Our target was a putative SnoaL-like aldol condensation-catalyzing enzyme from Bacteroidota: MDNKIFITEGFKKIFGTAEFDEAFLRQLFDTSYIQHVDGKTMGLEEFIQHMKLLKERTQSIHVDFRSVITEGEIVFSNHVVEALMKDGSSSVIQVIAEFRINNGKVYYCDELTHLISGDAASRDLGSAH

Our starting binder was this nanobody: QVQLVETGGGLVQAGGSLRLSCAASGNISSINSMGWYRQAPGKQRELVAAILNDGRTNYADSVQGRFTISRDNAKNAVYLQMNSLTPEDTAVYFCNAVRYLYGNPLYFTEYWGQGTQVTVSS

Modelled complex:
Amino acid sequence: MDNKIFITEGFKKIFGTAEFDEAFLRQLFDTSYIQHVDGKTMGLEEFIQHMKLLKERTQSIHVDFRSVITEGEIVFSNHVVEALMKDGSSSVIQVIAEFRINNGKVYYCDELTHLISGDAASRDLGSAH
Amino acid sequence: QVQLVETGGGLVQAGGSLRLSCAASGNISSINSMGWYRQAPGKQRELVAAILNDGRTNYADSVQGRFTISRDNAKNAVYLQMNSLTPEDTAVYFCNAVRYLYGNPLYFTEYWGQGTQVTVSS
Repeated sequence: MDNKIFITEGFKKIFGTAEFDEAFLRQLFDTSYIQHVDGKTMGLEEFIQHMKLLKERTQSIHVDFRSVITEGEIVFSNHVVEALMKDGSSSVIQVIAEFRINNGKVYYCDELTHLISGDAASRDLGSAH
Repeated sequence: QVQLVETGGGLVQAGGSLRLSCAASGNISSINSMGWYRQAPGKQRELVAAILNDGRTNYADSVQGRFTISRDNAKNAVYLQMNSLTPEDTAVYFCNAVRYLYGNPLYFTEYWGQGTQVTVSS
């Protein structure tokens, strides 16, 4: 399978339904999976729990892929996430992400996020620990 | 870390009222949202009400007009006033606080209280 399509179709399935599907996440992501987000790190179990909690808190999420390129096992994406949370906050976030895929599973992600616009009620973007 | 302590639960007759309180302590300066979730036996936990740092509030449809969330910044506390209670409101109510990574609501840390039981008798 083309790794570009593997990533974009995976995102569609993850965010295209309101239901949390743990079995699909375990099919898509390797047991050794490591994710980096803006300098924070999580493994597979933390990631699955995070996705469960995210689905619980989210009214809707839409992902727009601006660019996706591949070389070998590596996929880079430039995508925009539009999120409406159940607490009433909303945001538009640009994400630059590197994914690494082996044997049909994602085993690595490193992403940088940039808040384009939002009303998440954050008062202190520069002092988060 | 953030600690959350709930009080105010109990047994009440249908049509009655209760007020839940949640006191927050610890590293609370960067909390983006606080609120209340509830979980009835055999059901998934659901958001009841949330209050953002700027004072905006949001409610589940099932409690709109009956429940009111408020915040006392001097006491670092949030409250849930629950009026016109019905047996369907019977659940464990959990206080929740959320810190977003650099204001990004897609990446967050949550803090939970231990829960307080609300039982509404018919």

Let's begin with the site. The binder's CDR3 loop lay between a target helix, carrying His50, Leu53, Leu54 and Arg57, and target strands bearing Val37, Val81, Met85, Ser91 and Ile93. CDR1 and CDR2 met the target's loops around Asp87 and Asp119. Numbering is sequential along each chain and follows no antibody scheme.

Every structure and outcome here was computed, and no affinity was measured. Each trial started from the best design so far, which I'll call the parent.

## Trial 1

N27T with L52V made predicted binding far weaker. The binder's Asn27 had no lasting contact, but its Leu52, in CDR2, had rested against the target's Asp87 and Ser89. Valine may have been too short to reach them, though the variant could not be placed reliably enough to check. We kept the parent.

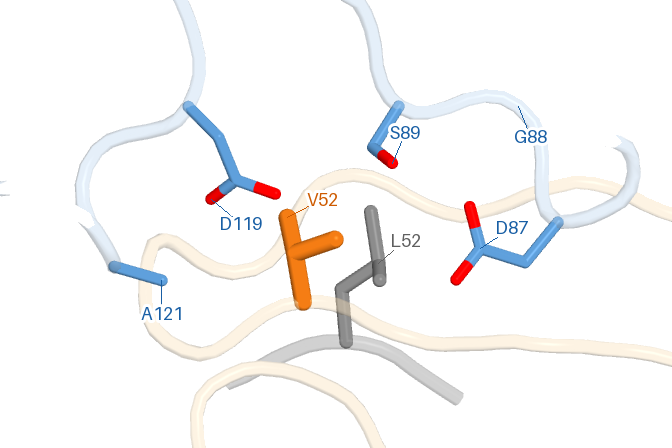
L52V near target Asp87 and Ser89, with the old side chain gray, the new one orange and target residues blue. The close-ups each come from a single predicted structure, whose polar contacts are dashed; the description keeps to bonds found in a majority of the models.

## Trial 2

The N32L, N58Y, N96E, Y100S variant lost much of its predicted affinity and was dropped. In the parent, Asn32, Asn58 and Tyr100 had hydrogen-bonded to the target's Ser122, Lys86 backbone and Arg57, respectively. Those bonds were all put at risk together, and without a trustworthy complex I can't tell you which mattered.

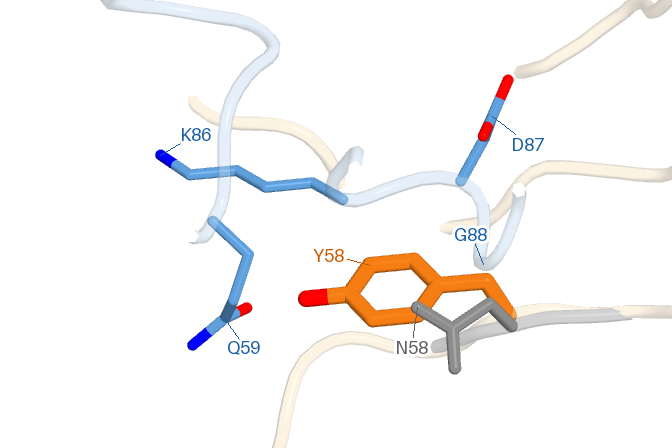
N58Y, laid onto the parent's pose, beside target Lys86, Asp87 and Gly88.

## Trial 3

The A50K, N53W, D54Y, N58H variant showed far poorer modelled binding and no dependable placement. The binder's Ala50 and Asn58 had sat against target Asp87, and its Asn53 against target Ala121. You might expect lysine to suit a nearby aspartate, but every change here added bulk, which perhaps overcrowded CDR2. The parent stayed.

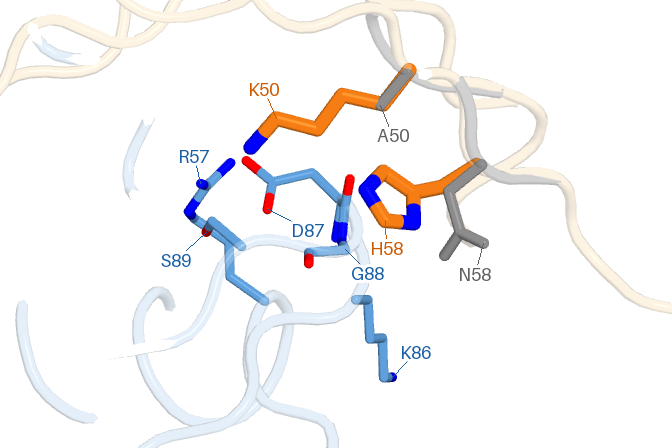
N58H and A50K, overlaid on the parent's pose, around target Lys86 and Asp87.

## Trial 4

With N96Y and Y100Q, the binder was expected to bind about equally well. Its position 96 only grazed target Arg57, before and after. Its Gln100 gave up the tyrosine's hydrogen bond to that arginine, while other CDR3 residues gained packing on target Met85, Thr113 and Leu115. Gains and losses may have cancelled, and we kept the parent.

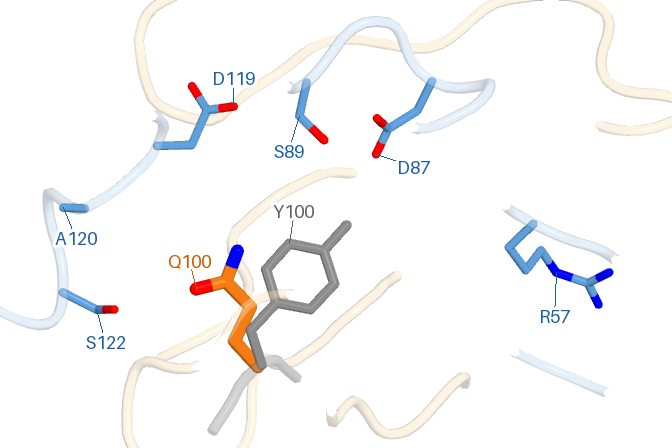
Y100Q among target Arg57, Asp119 and Ser122.

## Trial 5

L52G with P105D greatly weakened predicted binding, so neither was kept. The binder's Pro105 had nestled against target Met85, Ser91 and Ile93, a largely nonpolar patch where burying a charge would probably be costly. Glycine also removed the side chain that had met target Asp87 and Ser89. No credible complex emerged to test either idea.

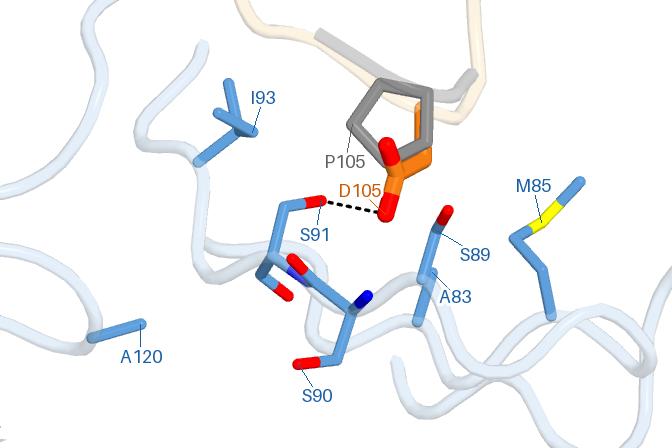
P105D near target Met85, Ser91 and Ile93.

## Trial 6

P105T with L106Q made predicted binding stronger. The binder's Thr105 stayed against target Met85 and hydrogen-bonded to target Ser91 through both backbone and side chain. Proline has neither a backbone NH nor a hydroxyl, so threonine plausibly suited this strand better. The binder's Gln106 preserved the backbone bond to target His50 and touched target Leu54 and Val81. We can't divide the credit, and both changes went forward.

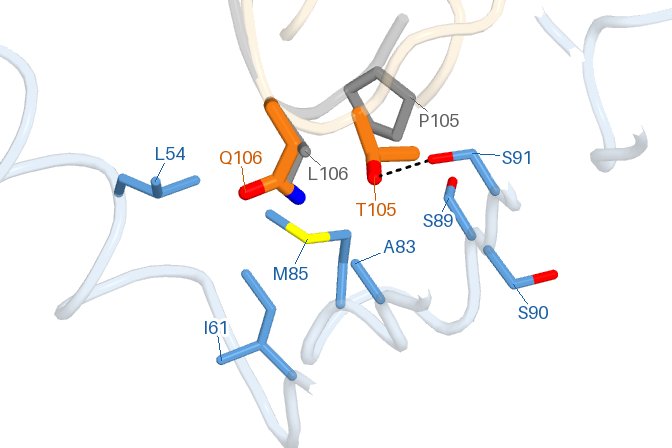
P105T and L106Q with target Leu54, Met85 and Ser91.

## Trial 7

The N58H, Y100V, N104I variant lost a great deal of predicted affinity and was set aside. In the new parent, Tyr100 hydrogen-bonded to target Asp87, Asn58 leaned on that same aspartate, and Asn104 touched target Ile93. Valine could not supply the tyrosine's bond, a possible cause, but the variant's position was too uncertain to say more.

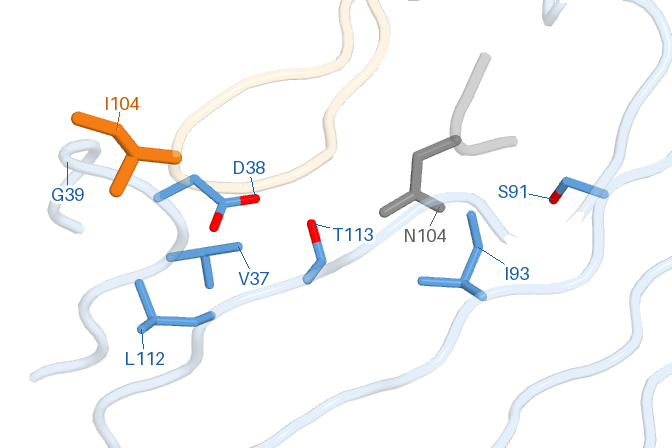
N104I, placed on the parent's pose, near target Ile93 and Thr113.

## Trial 8

The S33T, Y107G variant showed far poorer computed binding, and the binder shifted on the target. Its Thr33 still bonded to target Asp87. Its Gly107, however, lost the tyrosine's packing on target Val37 and His50 and its hydrogen bond to target Glu111. I suspect the emptied space and a more flexible loop. The parent stood.

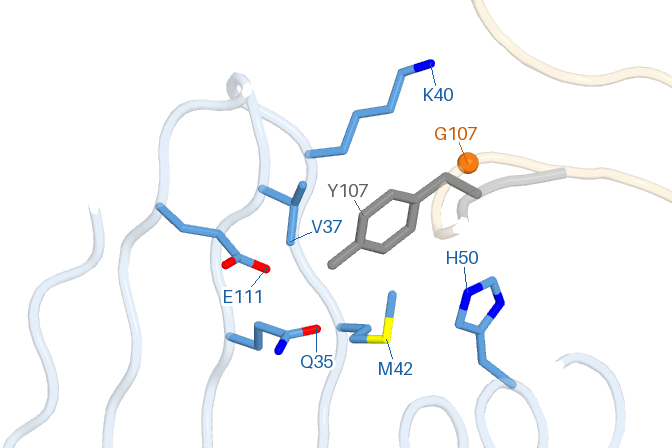
Y107G facing target Val37, His50 and Glu111.

## Trial 9

With M34L, Y102N and E110D, the binder was predicted to bind better, and all three were carried forward. Its Leu34 made no steady contact, its Asn102 only brushed target Leu115, and its shorter Asp110 retained the salt bridge to target Arg57. Its Tyr37 actually lost a hydrogen bond to that arginine. The contacts don't explain this gain.

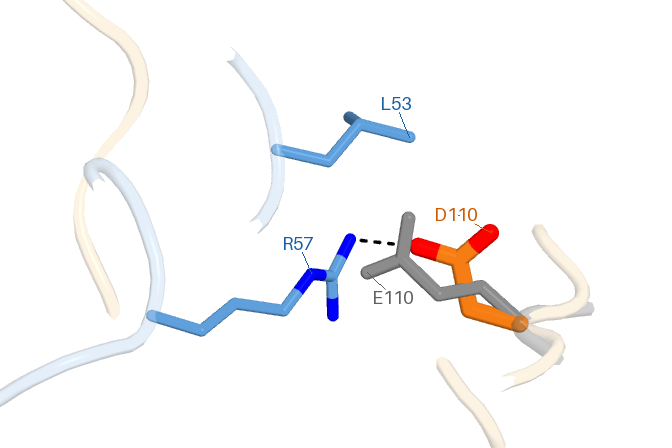
E110D beside target Leu53 and Arg57.

## Trial 10

T105Q with F108W weakened predicted binding, and we kept the parent. The binder's Trp108 covered the same helix residues as phenylalanine had. Its Gln105 still hydrogen-bonded to target Ser91, but lost the backbone bond and the packing along target Ser89 to Ser91. That suggests compact threonine fitted the strand better, although the change wasn't tested alone.

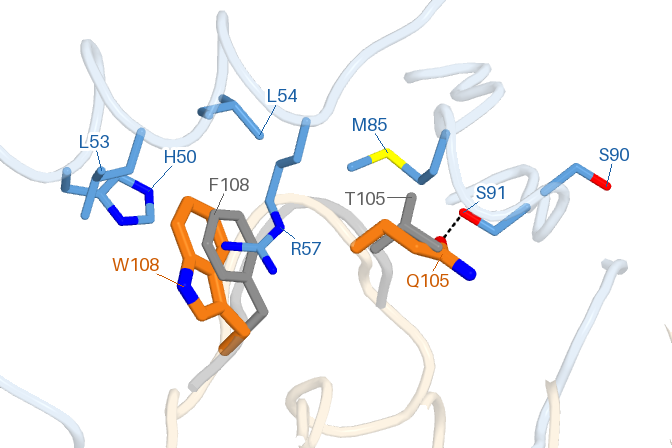
T105Q and F108W with target His50, Leu54, Met85 and Ser91.

## Trial 11

N102L with G103L made modelled binding weaker. The new leucines reached the target's Leu125 and Leu115, respectively, but the binder's Asp110 lost its salt bridge to target Arg57. Replacing glycine may have strained the loop, so that extra hydrophobic contact came at a price. Neither change was kept.

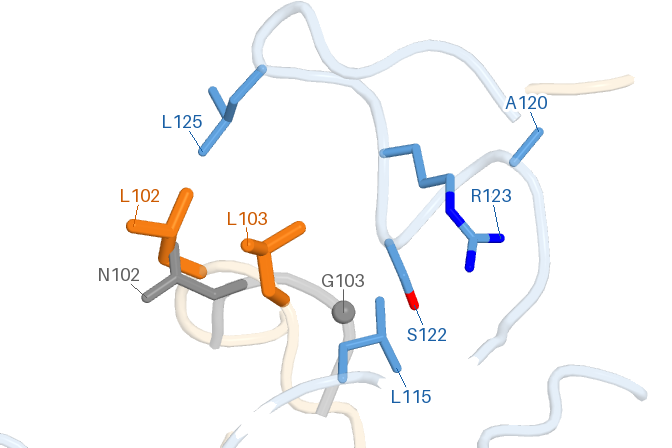
G103L and N102L near target Leu115 and Leu125.

## Trial 12

The L52Q, N58S, N104S, Y107L variant suffered a large loss of predicted affinity and was discarded. In the parent, Leu52 and Asn58 had met target Asp87, while Asn104 and Tyr107 had met target Ile93 and Val37. Disturbing both loops may have been too much, but there was no reliable structure to inspect.

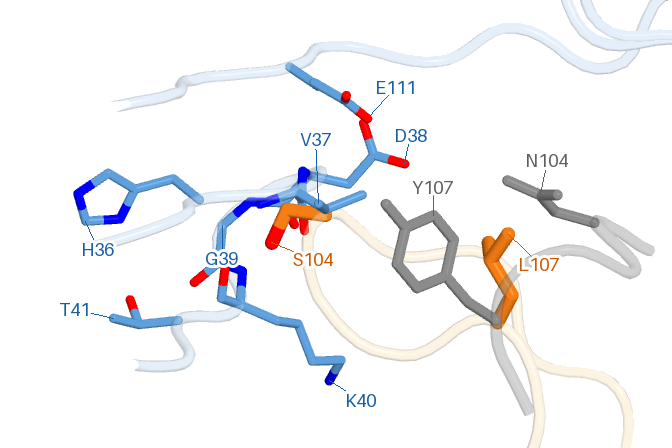
Y107L and N104S, superimposed on the parent's pose, near target Val37 and Glu111.

## Trial 13

The G103V, N104T, Y107L variant showed much poorer predicted binding, again without a convincing placement. Valine and threonine branch close to the backbone, and side by side they may have restricted the CDR3 turn that brought binder Asn104 against target Ile93. The leucine's role couldn't be separated out, and the parent remained.

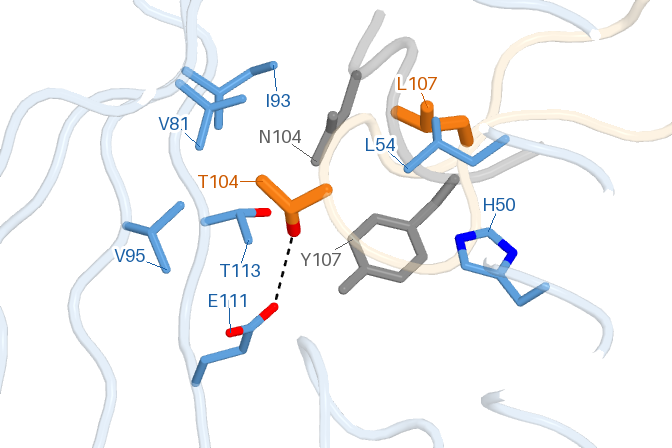
Y107L and N104T with target His50, Ile93 and Glu111.

## Trial 14

With S33Y, Y100N and F108I, the binder was expected to bind far worse. Its Ser33 and Tyr100 had both hydrogen-bonded to target Asp87, and its Phe108 had lain across the target helix. The changes plausibly upset both the polar fit and the broad aromatic packing, though how the variant sat was unclear. We kept none.

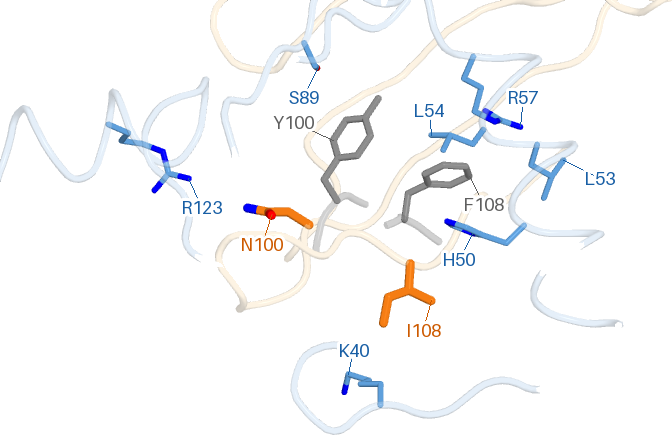
F108I and Y100N, laid onto the parent's pose, near target Leu54, Arg57 and Ser89.

## Trial 15

N58Q, Y100L, L101Y and Y107F together sharply weakened computed binding. The binder's Gln58 still touched target Asp87, but its Leu100 could not hydrogen-bond there, and its Tyr101 added little. Its Phe107 kept target Val37 and gained Met42, while losing His50 and Glu111. The looser hold on target Asp87 may have contributed, but no cause was isolated. The parent stayed.

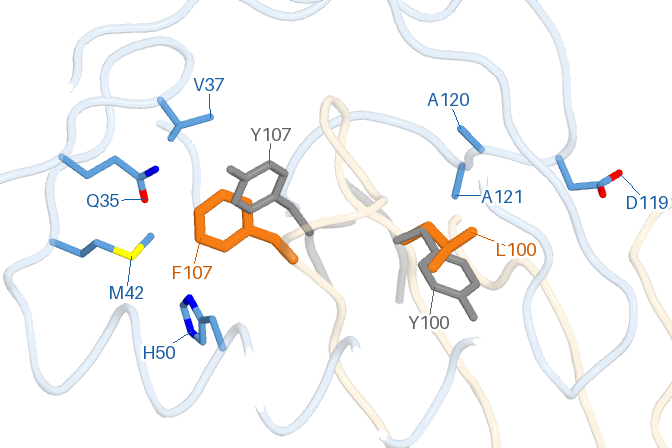
Y107F and Y100L with target Val37, Met42 and Asp119.

## Trial 16

Q106L with Y107L made predicted binding stronger, and both went forward. The binder's restored Leu106 settled among target Leu54, Ile61, Val81, Ala83 and Ile93, a hydrophobic pocket that probably suited it better than glutamine. Its Leu107 held only target Val37, so the bond to target Glu111 was dispensable here. Notice that Y107L had appeared in two heavy losses, alongside different changes.

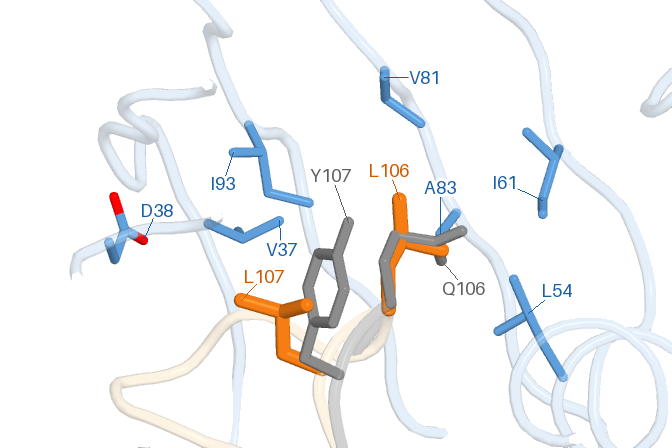
Q106L and Y107L among target Val37, Leu54, Ile61, Val81 and Ile93.

## Trial 17

The I31L, L101I, L107Y, F108W variant gained predicted affinity, and all four changes were kept. The binder's Leu31 and Ile101 had little or no contact. Its Tyr107 recovered packing on target His50, without the bond to target Glu111. Its Trp108 spread a larger ring over target His50, Leu53, Leu54 and Arg57. Fuller aromatic coverage may have helped, but F108W had also been part of a losing pair, so the credit belongs to the set.

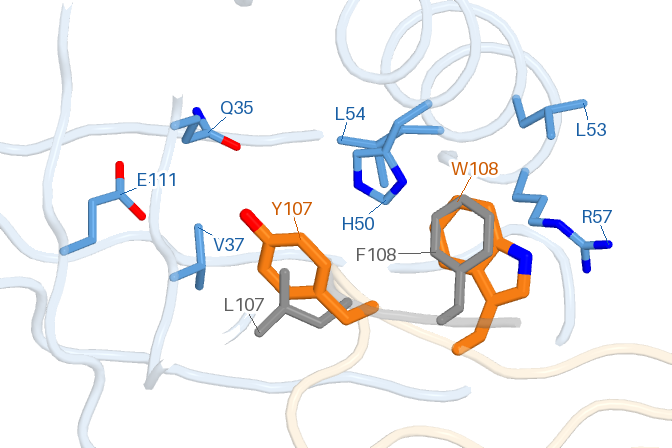
F108W and L107Y against target Val37, His50, Leu53, Leu54 and Arg57.

## What this target wants

That last variant was the best overall, with far better predicted binding than the start and a confidently modelled interface. It carried I31L, M34L, L101I, Y102N, P105T, F108W and E110D, while positions 106 and 107 had returned to their original residues.

Here is its sequence: QVQLVETGGGLVQAGGSLRLSCAASGNISSLNSLGWYRQAPGKQRELVAAILNDGRTNYADSVQGRFTISRDNAKNAVYLQMNSLTPEDTAVYFCNAVRYINGNTLYWTDYWGQGTQVTVSS

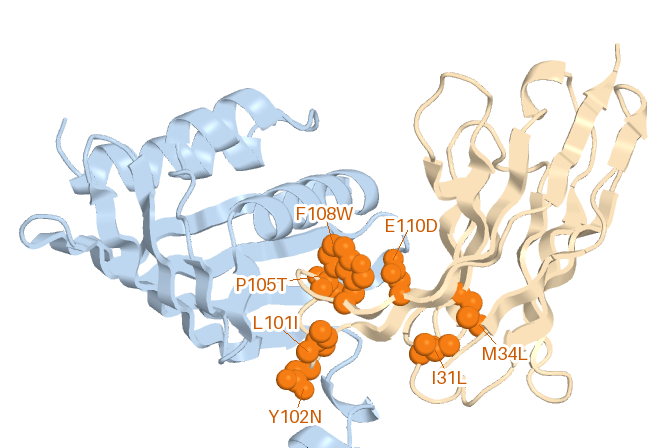
The whole final complex, with the target pale blue, the binder pale orange and side chains that differ from the start as orange spheres.

So what should you take home? The predictions favored an interface centred on binder positions 105 to 108. That meant a compact hydrogen-bonding threonine at 105 against target Ser91, a leucine at 106 in the hydrophobic pocket, tyrosine or leucine at 107 covering target Val37, and a broad aromatic at 108 on the helix.

Around that core, the favored design hydrogen-bonded to target Asp87 through its Ser33 and Tyr100, with its Leu47, Ala50, Leu52 and Asn58 packed alongside. Its Asp110, Arg45 and Arg56 supplied opposite charges for the target's Arg57, Glu56 and Asp119, respectively.

The predictions argued against remodelling CDR2 near target Asp87, adding bulk at binder Gly103, putting aspartate or glutamine at binder position 105, or stripping position 107 to glycine. No variant that replaced binder Tyr100 improved on its parent, either. Because every trial combined changes, treat each of these as an inference worth testing on its own.